# Reading a nanobody interface with a DUF5615 protein

The starting design is a nanobody (VHH) directed at a bacterial DUF5615 domain-containing protein.

The target sequence, which may be one domain of that protein: MKALLDMPVSVVLLDVLRTYGYEGVHAYQIGKERAPDRELLEIARREERVIITADLDFPRLLVLSGAEKPGVILFRGGNYSDREMSRLLERVLEEVPPDILECSICVVDRKRIRITRLPVGHKSR

The starting nanobody: EVQLVESGGGVVQPGGSLRLSCAASGFDVEDATMYWYRQAAGIERELIATIFDEELPVYVDSVKGRFTISRDNSENTMYLQMNSLRAEDTGLYYCARDGGTYDNEYYWGQGTLVTVSS

Structure prediction before any mutation:
């Protein structure tokens, strides 16, 4: 699994990813500290990266576009310290297979992890 | 057993309002991503609203500003408040829940009919 962290998310999460054998980059590291959310989505889609964020705009954009990727890990439920955010991410990486994370919106808070498969609003055929 | 039962459909004039309900059993509505779909005659079902949680509803452009998705966790029920109804809103309205982490198949209600007619 490869990940892209947006600006508000701590760079310490890169160390968590590395512990699981995953690659990650932070938007700051690739010169995208001021990039709009649509641009980050396109970079993540093109590079096959899961976005790690607390920004509600990413799930909204995925629903409206009907996109099948990128996957998103979304922190919800408060202002987390670096330590708390690291523990939440560790839970996600332990409990959810990377192939599911790559095609899902994964919402995580202190209580639960909730998976919504992409594309959102799967059409019955 | 997961079950979803829609209610609240009916006949209404253009510009009118209706509130649809989706009573859930076999799971807690607060633990799932849930959807409203509609189906006009001869057309595939279309997604119109999604609720991830109370702070993250998402609407398609054709209903945004007119429809509000919500839920009442104590009643285990999802709602769709429909205002400023138009003739093109006529159709069968379905609630749905995703299948979860490992299942691509959704759970569906039976549908409730909304007719907007002058």
């Amino acid at each position: 699994m490869k990940a892209l962290l947006d600006m508000p998310v701590s760079v310490v999460l890169l160390d968590v990813l590395r512990t699981y054998g995953y690659e990650g980059v932070h938007a700051y590291q690739i010169g995208k500290e001021r990039a709009p959310d649509r641009e980050l989505l396109e970079i993540a889609r093109r590079e096959e990266r899961v976005i790690i964020t607390a920004d509600l705009d990413f799930p909204r954009l995925l629903v409206l576009s009907g996109a099948e990727k990128p996957g998103v890990i979304l922190f919800r439920g408060g202002n987390y310290s670096d330590r708390e955010m690291s523990r939440l991410l560790e839970r996600v990486l332990e409990e959810v297979p990377p192939d599911i994370l790559e095609c899902s919106i994964c919402v995580v808070d202190r209580k639960r992890i909730r998976i919504t498969r992409l594309p959102v609003g799967h059409k019955s055929r | 057993e997961v079950q979803l039962v829609e209610s609240g459909g009916g006949v209404v004039q253009p510009g009118g309002s209706l509130r649809l309900s989706c009573a859930a059993s076999g799971f807690d509505v607060e633990d799932a991503t849930m959807y409203w779909y509609r189906q006009a005659a001869g057309i595939e079902r279309e997604l119109i609203a999604t609720i991830f949680d109370e702070e993250l509803p998402v609407y398609v452009d054709s209903v945004k500003g007119r429809f509000t998705i919500s839920r009442d966790n104590s009643e285990n029920t999802m709602y769709l408040q429909m205002n400023s109804l138009r003739a093109e809103d006529t159709g069968l309205y379905y609630c749905a829940r995703d299948g979860g982490t490992y299942d691509n198949e959704y759970y569906w209600g039976q549908g409730t009919l909304v007719t907007v007619s002058s």

Residues are numbered sequentially along each chain, not by an antibody scheme. Structures and outcomes alike are computed rather than measured, with each change in binding reflecting how a structure prediction model rates the interface.

All three binding loops meet the target. In CDR1, Glu30 and Asp31 form salt bridges with target Arg112, and Thr33 hydrogen-bonds to target Thr116. In CDR2, Asp53 and Glu55 pair with target Arg76, while Phe52, Leu56 and Val58 cover a largely hydrophobic surface that includes target Pro59, Val63 and Leu64. In CDR3, Thr101 and Tyr102 rest against target Ile115 and Pro97, respectively. Binder Tyr35, Tyr37 and Tyr106 gather around the target loop carrying Gly121.

Each mutant is built on, and compared with, the best design so far, called the template.

## 1. Tyrosine 106 to lysine

Changing tyrosine 106 to lysine in CDR3 leaves predicted binding about the same. The tyrosine lies against target Gly121 and His122 and hydrogen-bonds to the Gly121 backbone. Lysine bonds to the His122 backbone instead, and contacts appear elsewhere, including a hydrogen bond from binder Asp98 to target Thr116. These gains may offset the lost ring. The template keeps Tyr106.

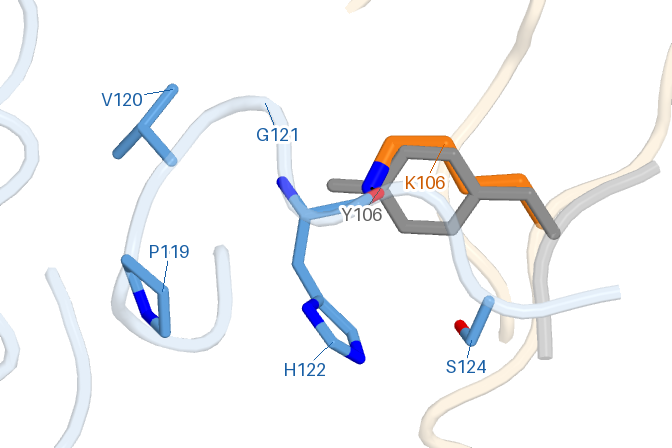
Tyrosine 106 to lysine, with the old side chain gray, the new one orange, and target Pro119 through His122 and Ser124 blue. Here and below, any dashes link polar atoms that lie close in one sampled model; a bond that most other predictions lack is treated as absent in the text.

## 2. Leucine 56 to isoleucine, valine 58 to proline, tyrosine 106 to phenylalanine

This mutant combines leucine 56 to isoleucine, valine 58 to proline and tyrosine 106 to phenylalanine, and the modelled interface deteriorates. Binder Ile56 only grazes the target's own Leu56 and loses target Pro59. Binder Pro58 holds target Arg60 and Val63 but gives up Leu64. Phe106, lacking the tyrosine hydroxyl, makes no lasting contact. Looser packing is a plausible cause, though no single substitution can be blamed, and none is kept.

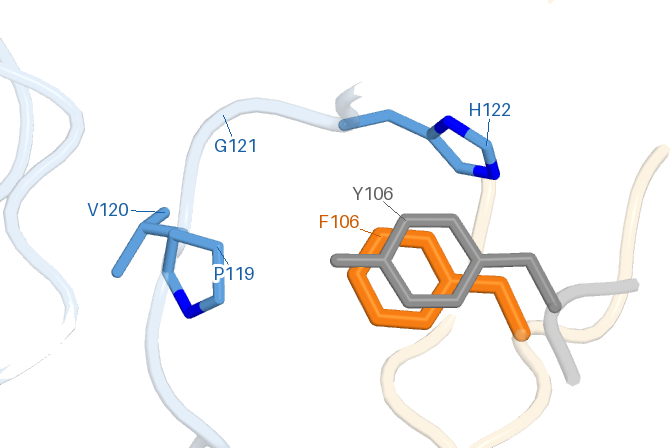
Tyrosine 106 to phenylalanine beside target Pro119, Val120, Gly121 and His122.

## 3. Alanine 32 to tyrosine

In CDR1, alanine 32 to tyrosine is predicted to boost binding. Both residues merely brush target Arg114, so direct contact does not explain the gain. Elsewhere, binder Asp98 settles against target Thr116 and binder Asn104 hydrogen-bonds to target Arg117, suggesting that the larger side chain may influence how CDR3 sits. This mutant becomes the template.

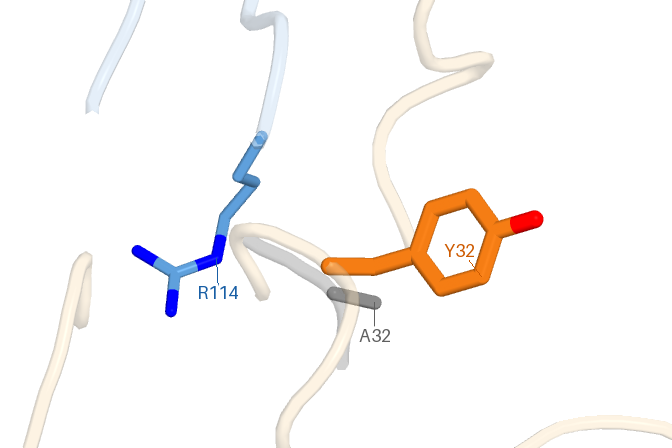
Alanine 32 to tyrosine near target Arg114.

## 4. Glycine 100 to leucine

Changing glycine 100 to leucine in CDR3 gives a poorer predicted binder. Glycine lightly touches target Ile115 and Arg117, whereas leucine finds no consistent partner. CDR3 gains hydrogen bonds elsewhere, but binder Glu30 loses its hold on target Arg112 and Arg114. Changes in another loop suggest that accommodating the side chain shifts the pose. Gly100 stays.

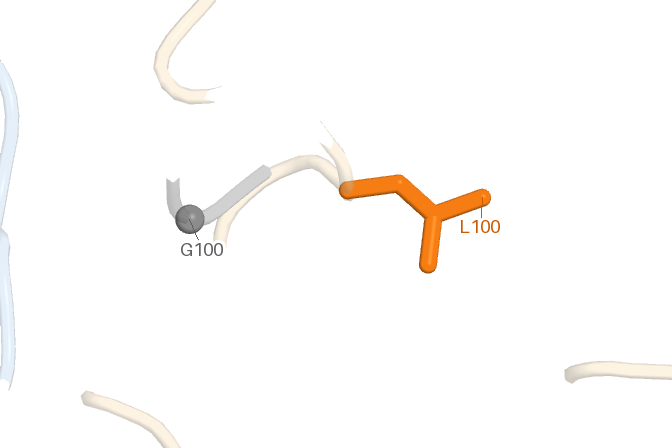
Glycine 100 to leucine, with the old binder overlaid on the new pose and no target residue near enough to draw.

## 5. Glycine 100 to valine

Glycine 100 to valine is expected to reduce affinity. Like leucine, valine makes no stable target contact, and binder Glu30 again disengages, despite new contacts such as binder Tyr102 against target Pro97. The shared pattern suggests that this position needs glycine's small size or its unusual backbone freedom. The template is unchanged.

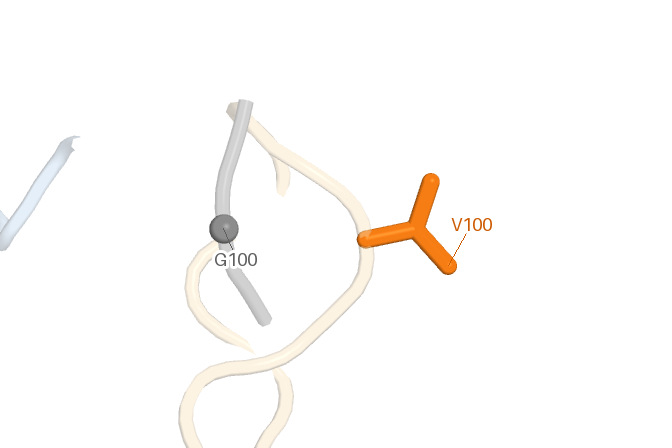
Glycine 100 to valine, with the old binder superimposed on the new pose and no target residue within drawing range.

## 6. Glutamate 105 to glycine

With glutamate 105 changed to glycine in CDR3, the modelled interface holds level. The glutamate only skims target Ser124, so there is apparently little to lose when glycine lets that contact go. A new salt bridge between binder Glu44 and target Lys123 brings no clear advantage, and the template retains Glu105.

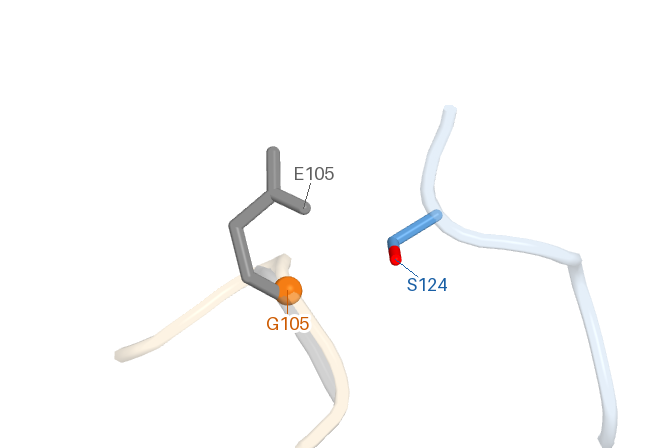
Glutamate 105 to glycine near target Ser124.

## 7. Proline 57 to lysine

Proline 57 to lysine in CDR2 is expected to enhance affinity. Either residue makes only glancing contact with target Arg60. Meanwhile, binder Tyr102 gains contact with target Pro97, and binder Phe52 loses contact with target Pro59. These changes offer no clear explanation, although releasing proline's backbone constraint may help its neighbours settle. Lys57 joins Tyr32 in the template.

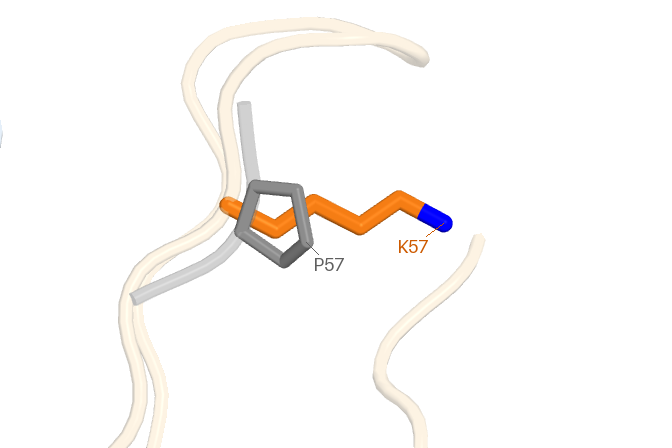
Proline 57 to lysine, with no target residue close enough to show.

## 8. Glutamate 30 to aspartate

Shortening glutamate 30 to aspartate in CDR1 makes little difference to predicted binding. Glutamate lies along target Arg112 and forms a salt bridge with it, while its backbone hydrogen-bonds to target Arg114. Aspartate engages both arginines through backbone hydrogen bonds alone. This particular salt bridge therefore seems dispensable. The substitution is not adopted here.

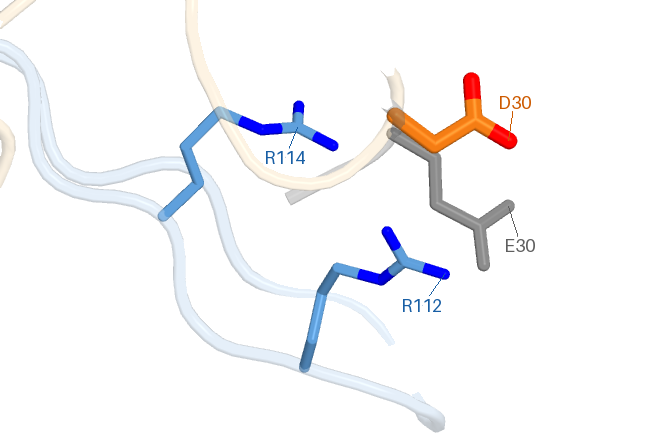
Glutamate 30 to aspartate beside target Arg112 and Arg114.

## 9. Tyrosine 32 to leucine, glycine 100 to tryptophan, asparagine 104 to tryptophan

Together, tyrosine 32 to leucine, glycine 100 to tryptophan and asparagine 104 to tryptophan give a far poorer predicted binder. Leu32 has no settled contact, and Trp100 scarcely reaches target Ile115. Trp104 does lie against target Ile100 and Arg117, but binder Thr101 loses its backbone hydrogen bond to that arginine. The earlier mutants make replacing Gly100 a likely contributor, though removing Tyr32 or adding Trp104 could also matter. All three are discarded.

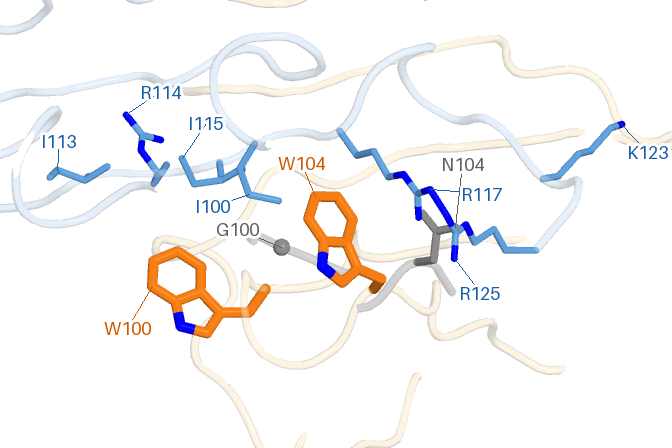
Asparagine 104 to tryptophan and glycine 100 to tryptophan, with target residues including Ile100, Ile115 and Arg117.

## 10. Threonine 101 to tyrosine

Threonine 101 to tyrosine in CDR3 leaves expected affinity essentially unchanged. Tyrosine preserves the contacts with target Ile100 and Ile115 and the backbone hydrogen bond to target Arg117. It also reaches target Pro97, but binder Tyr102 loses that same contact, so one ring may simply be standing in for another. Thr101 remains.

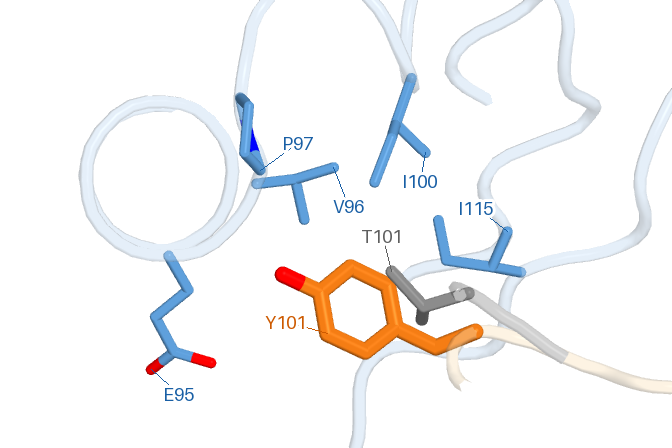
Threonine 101 to tyrosine among target Glu95, Val96, Pro97, Ile100 and Ile115.

## 11. Glutamate 30 to aspartate, phenylalanine 52 to isoleucine, asparagine 104 to arginine

This mutant combines glutamate 30 to aspartate, phenylalanine 52 to isoleucine and asparagine 104 to arginine, and the modelled interface improves. Asp30 keeps the salt bridge to target Arg112. Ile52 retains the backbone hydrogen bond to target Arg114 but gives up the ring's contacts with target Val63, Ile105 and Thr116. Arg104 sits near target Arg117, normally an unfavorable pairing of like charges.

A possible explanation lies next to position 52, where binder Asp53 gains a salt bridge to target Arg114, perhaps because the smaller isoleucine leaves room. Asp30 alone is neutral, but the other substitutions are not isolated. All three enter the template.

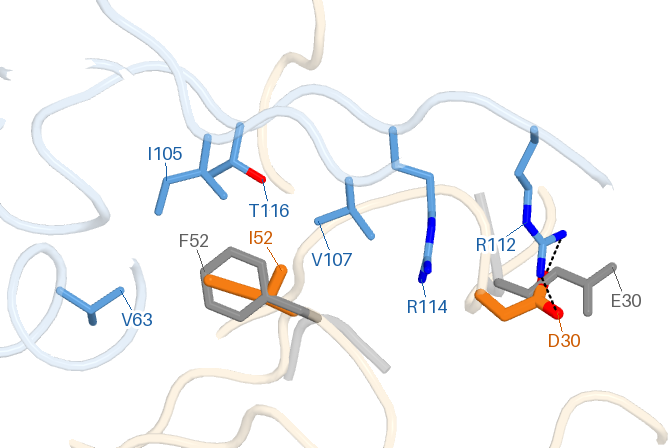
Phenylalanine 52 to isoleucine and glutamate 30 to aspartate, with target residues including Val63, Ile105, Arg112 and Arg114.

## 12. Isoleucine 52 to tyrosine

Isoleucine 52 to tyrosine in CDR2 is predicted to diminish binding sharply. The backbone hydrogen bond to target Arg114 survives, and the ring restores contact with target Val63 and Ile105. However, binder Asp53 loses its bridge to Arg114, and binder Tyr35 leaves target Gly121. A ring may obstruct that salt bridge, and since phenylalanine serves in earlier templates, placing a hydroxyl against hydrophobic residues may add a further cost. Ile52 stays.

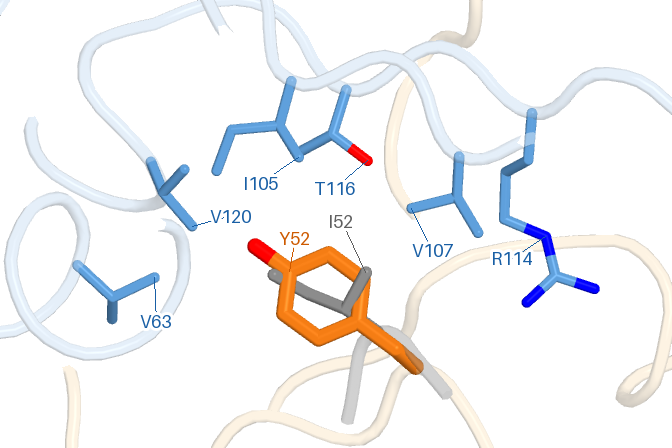
Isoleucine 52 to tyrosine among target Val63, Ile105, Val107, Arg114, Thr116 and Val120.

## 13. Tyrosine 102 to leucine

When tyrosine 102 changes to leucine in CDR3, the modelled interface deteriorates. Tyrosine rests on target Ile100, while leucine keeps no regular contact. Although hydrophobic, leucine probably lacks the reach and flat face that suit this patch. New contacts between binder Tyr106 and target His122 do not appear to compensate, and Tyr102 is retained.

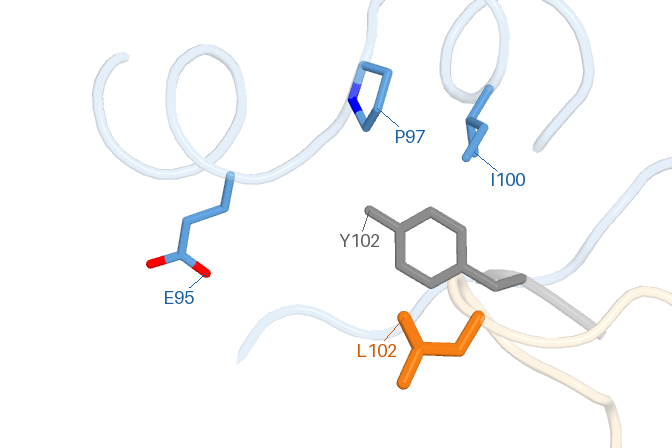
Tyrosine 102 to leucine near target Glu95, Pro97 and Ile100.

## 14. Glutamate 55 to aspartate, tyrosine 102 to leucine, arginine 104 to asparagine

Combining glutamate 55 to aspartate, tyrosine 102 to leucine and arginine 104 to asparagine is expected to reduce affinity. Asp55 maintains the salt bridge to target Arg76 and adds a backbone hydrogen bond to target Arg60. Asn104 replaces the like-charge pairing at target Arg117 with a hydrogen bond. Both look favorable, but Leu102 again loses target Ile100 and, given its effect alone, is the likeliest cause. The template stands.

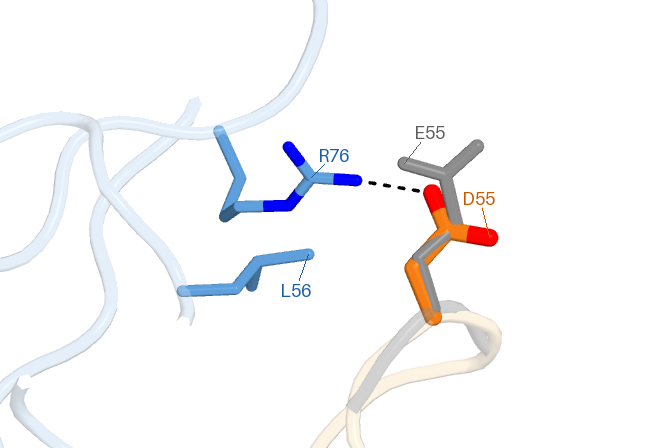
Glutamate 55 to aspartate beside target Leu56 and Arg76.

## 15. Aspartate 30 to glutamate, threonine 101 to isoleucine, tyrosine 106 to lysine

Aspartate 30 to glutamate, threonine 101 to isoleucine and tyrosine 106 to lysine together yield a comparable predicted binder. Glu30 keeps the bridge to target Arg112 and regains a backbone hydrogen bond to target Arg114. Ile101 trades target Ile100 and Ile115 for Val96, preserving its backbone bond to Arg117. Lys106 loses target Gly121 and Ser124 and only grazes Pro119. Gains and losses may cancel, and none of the substitutions is carried forward.

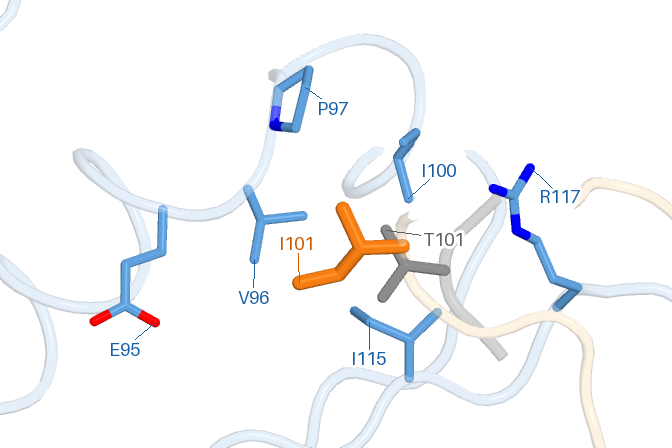
Threonine 101 to isoleucine, with target residues including Val96, Ile100, Ile115 and Arg117.

## 16. Aspartate 30 to glycine

Aspartate 30 to glycine has no appreciable effect on predicted binding. The salt bridge with target Arg112 gives way to a backbone hydrogen bond to the same residue. Binder Asp31 also pairs with that arginine, which may make the charge at position 30 redundant. The template keeps Asp30.

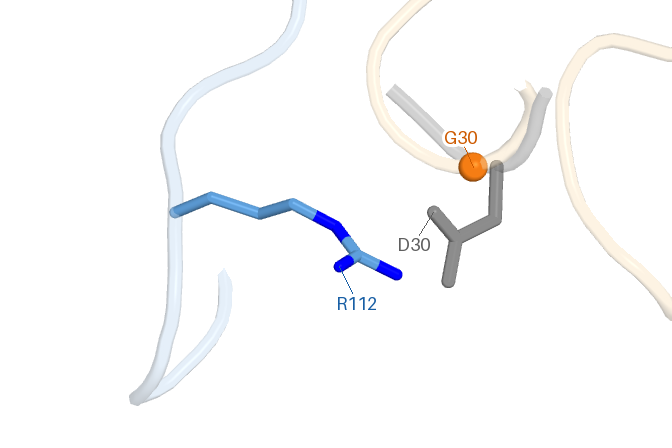
Aspartate 30 to glycine beside target Arg112.

## 17. Glutamate 55 to aspartate

On its own, glutamate 55 to aspartate in CDR2 leaves expected affinity much as it was. Either acid lies against target Arg76 and forms a salt bridge with it, so the site seems to tolerate both lengths. This also strengthens the suspicion that Leu102 causes the decline in mutant 14. Glu55 stays.

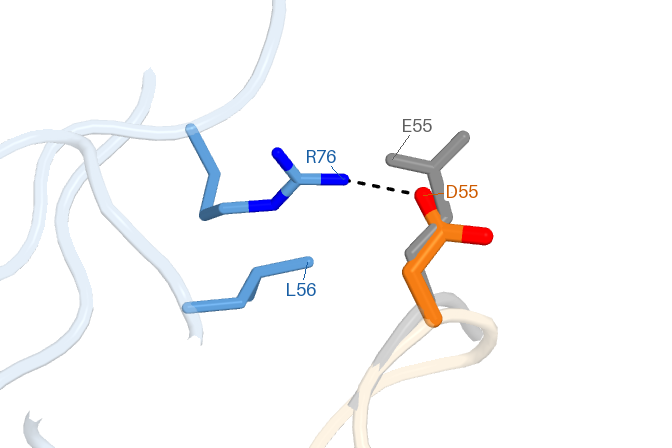
Glutamate 55 to aspartate, shown with target Leu56 and Arg76.

## The best design and what this target favors

The best design is mutant 11: EVQLVESGGGVVQPGGSLRLSCAASGFDVDDYTMYWYRQAAGIERELIATIIDEELKVYVDSVKGRFTISRDNSENTMYLQMNSLRAEDTGLYYCARDGGTYDREYYWGQGTLVTVSS

It carries glutamate 30 to aspartate, alanine 32 to tyrosine, phenylalanine 52 to isoleucine, proline 57 to lysine and asparagine 104 to arginine. It is a far better predicted binder than the starting design, and its interface is modelled with confidence.

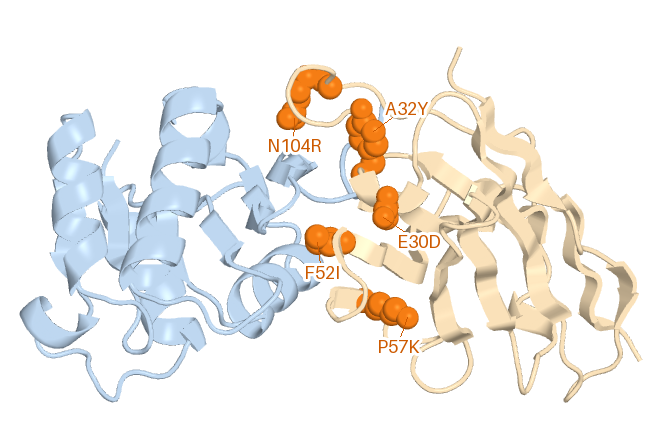
The whole final complex, with the target pale blue, the binder pale orange and the side chains that differ from the start as orange spheres.

The predictions favor acidic side chains facing the target's arginines: binder Asp31 at Arg112, Asp53 at Arg76 and Arg114, and either acid at position 55 against Arg76. Binder position 30 is permissive, accepting glutamate, aspartate or glycine.

Alongside these charges, the favored designs keep binder Leu56 and Val58 on the hydrophobic surface around target Pro59 and Val63, binder Thr33 at target Thr116, and binder Tyr35 and Tyr37 against the Gly121 loop. In CDR3, they keep glycine at 100, a backbone hydrogen bond from 101 to target Arg117, and tyrosine at 102 against target Ile100. The side chains at binder positions 101, 105 and 106 have more latitude. Binder Tyr32 and Lys57 each help despite minimal target contact, probably indirectly.

The predictions argue against leucine or valine at binder position 100, and probably anything bulkier, as well as leucine at 102 and the combination of Ile56, Pro58 and Phe106. At position 52, they strongly favor isoleucine over tyrosine, even though the ring touches more of the target.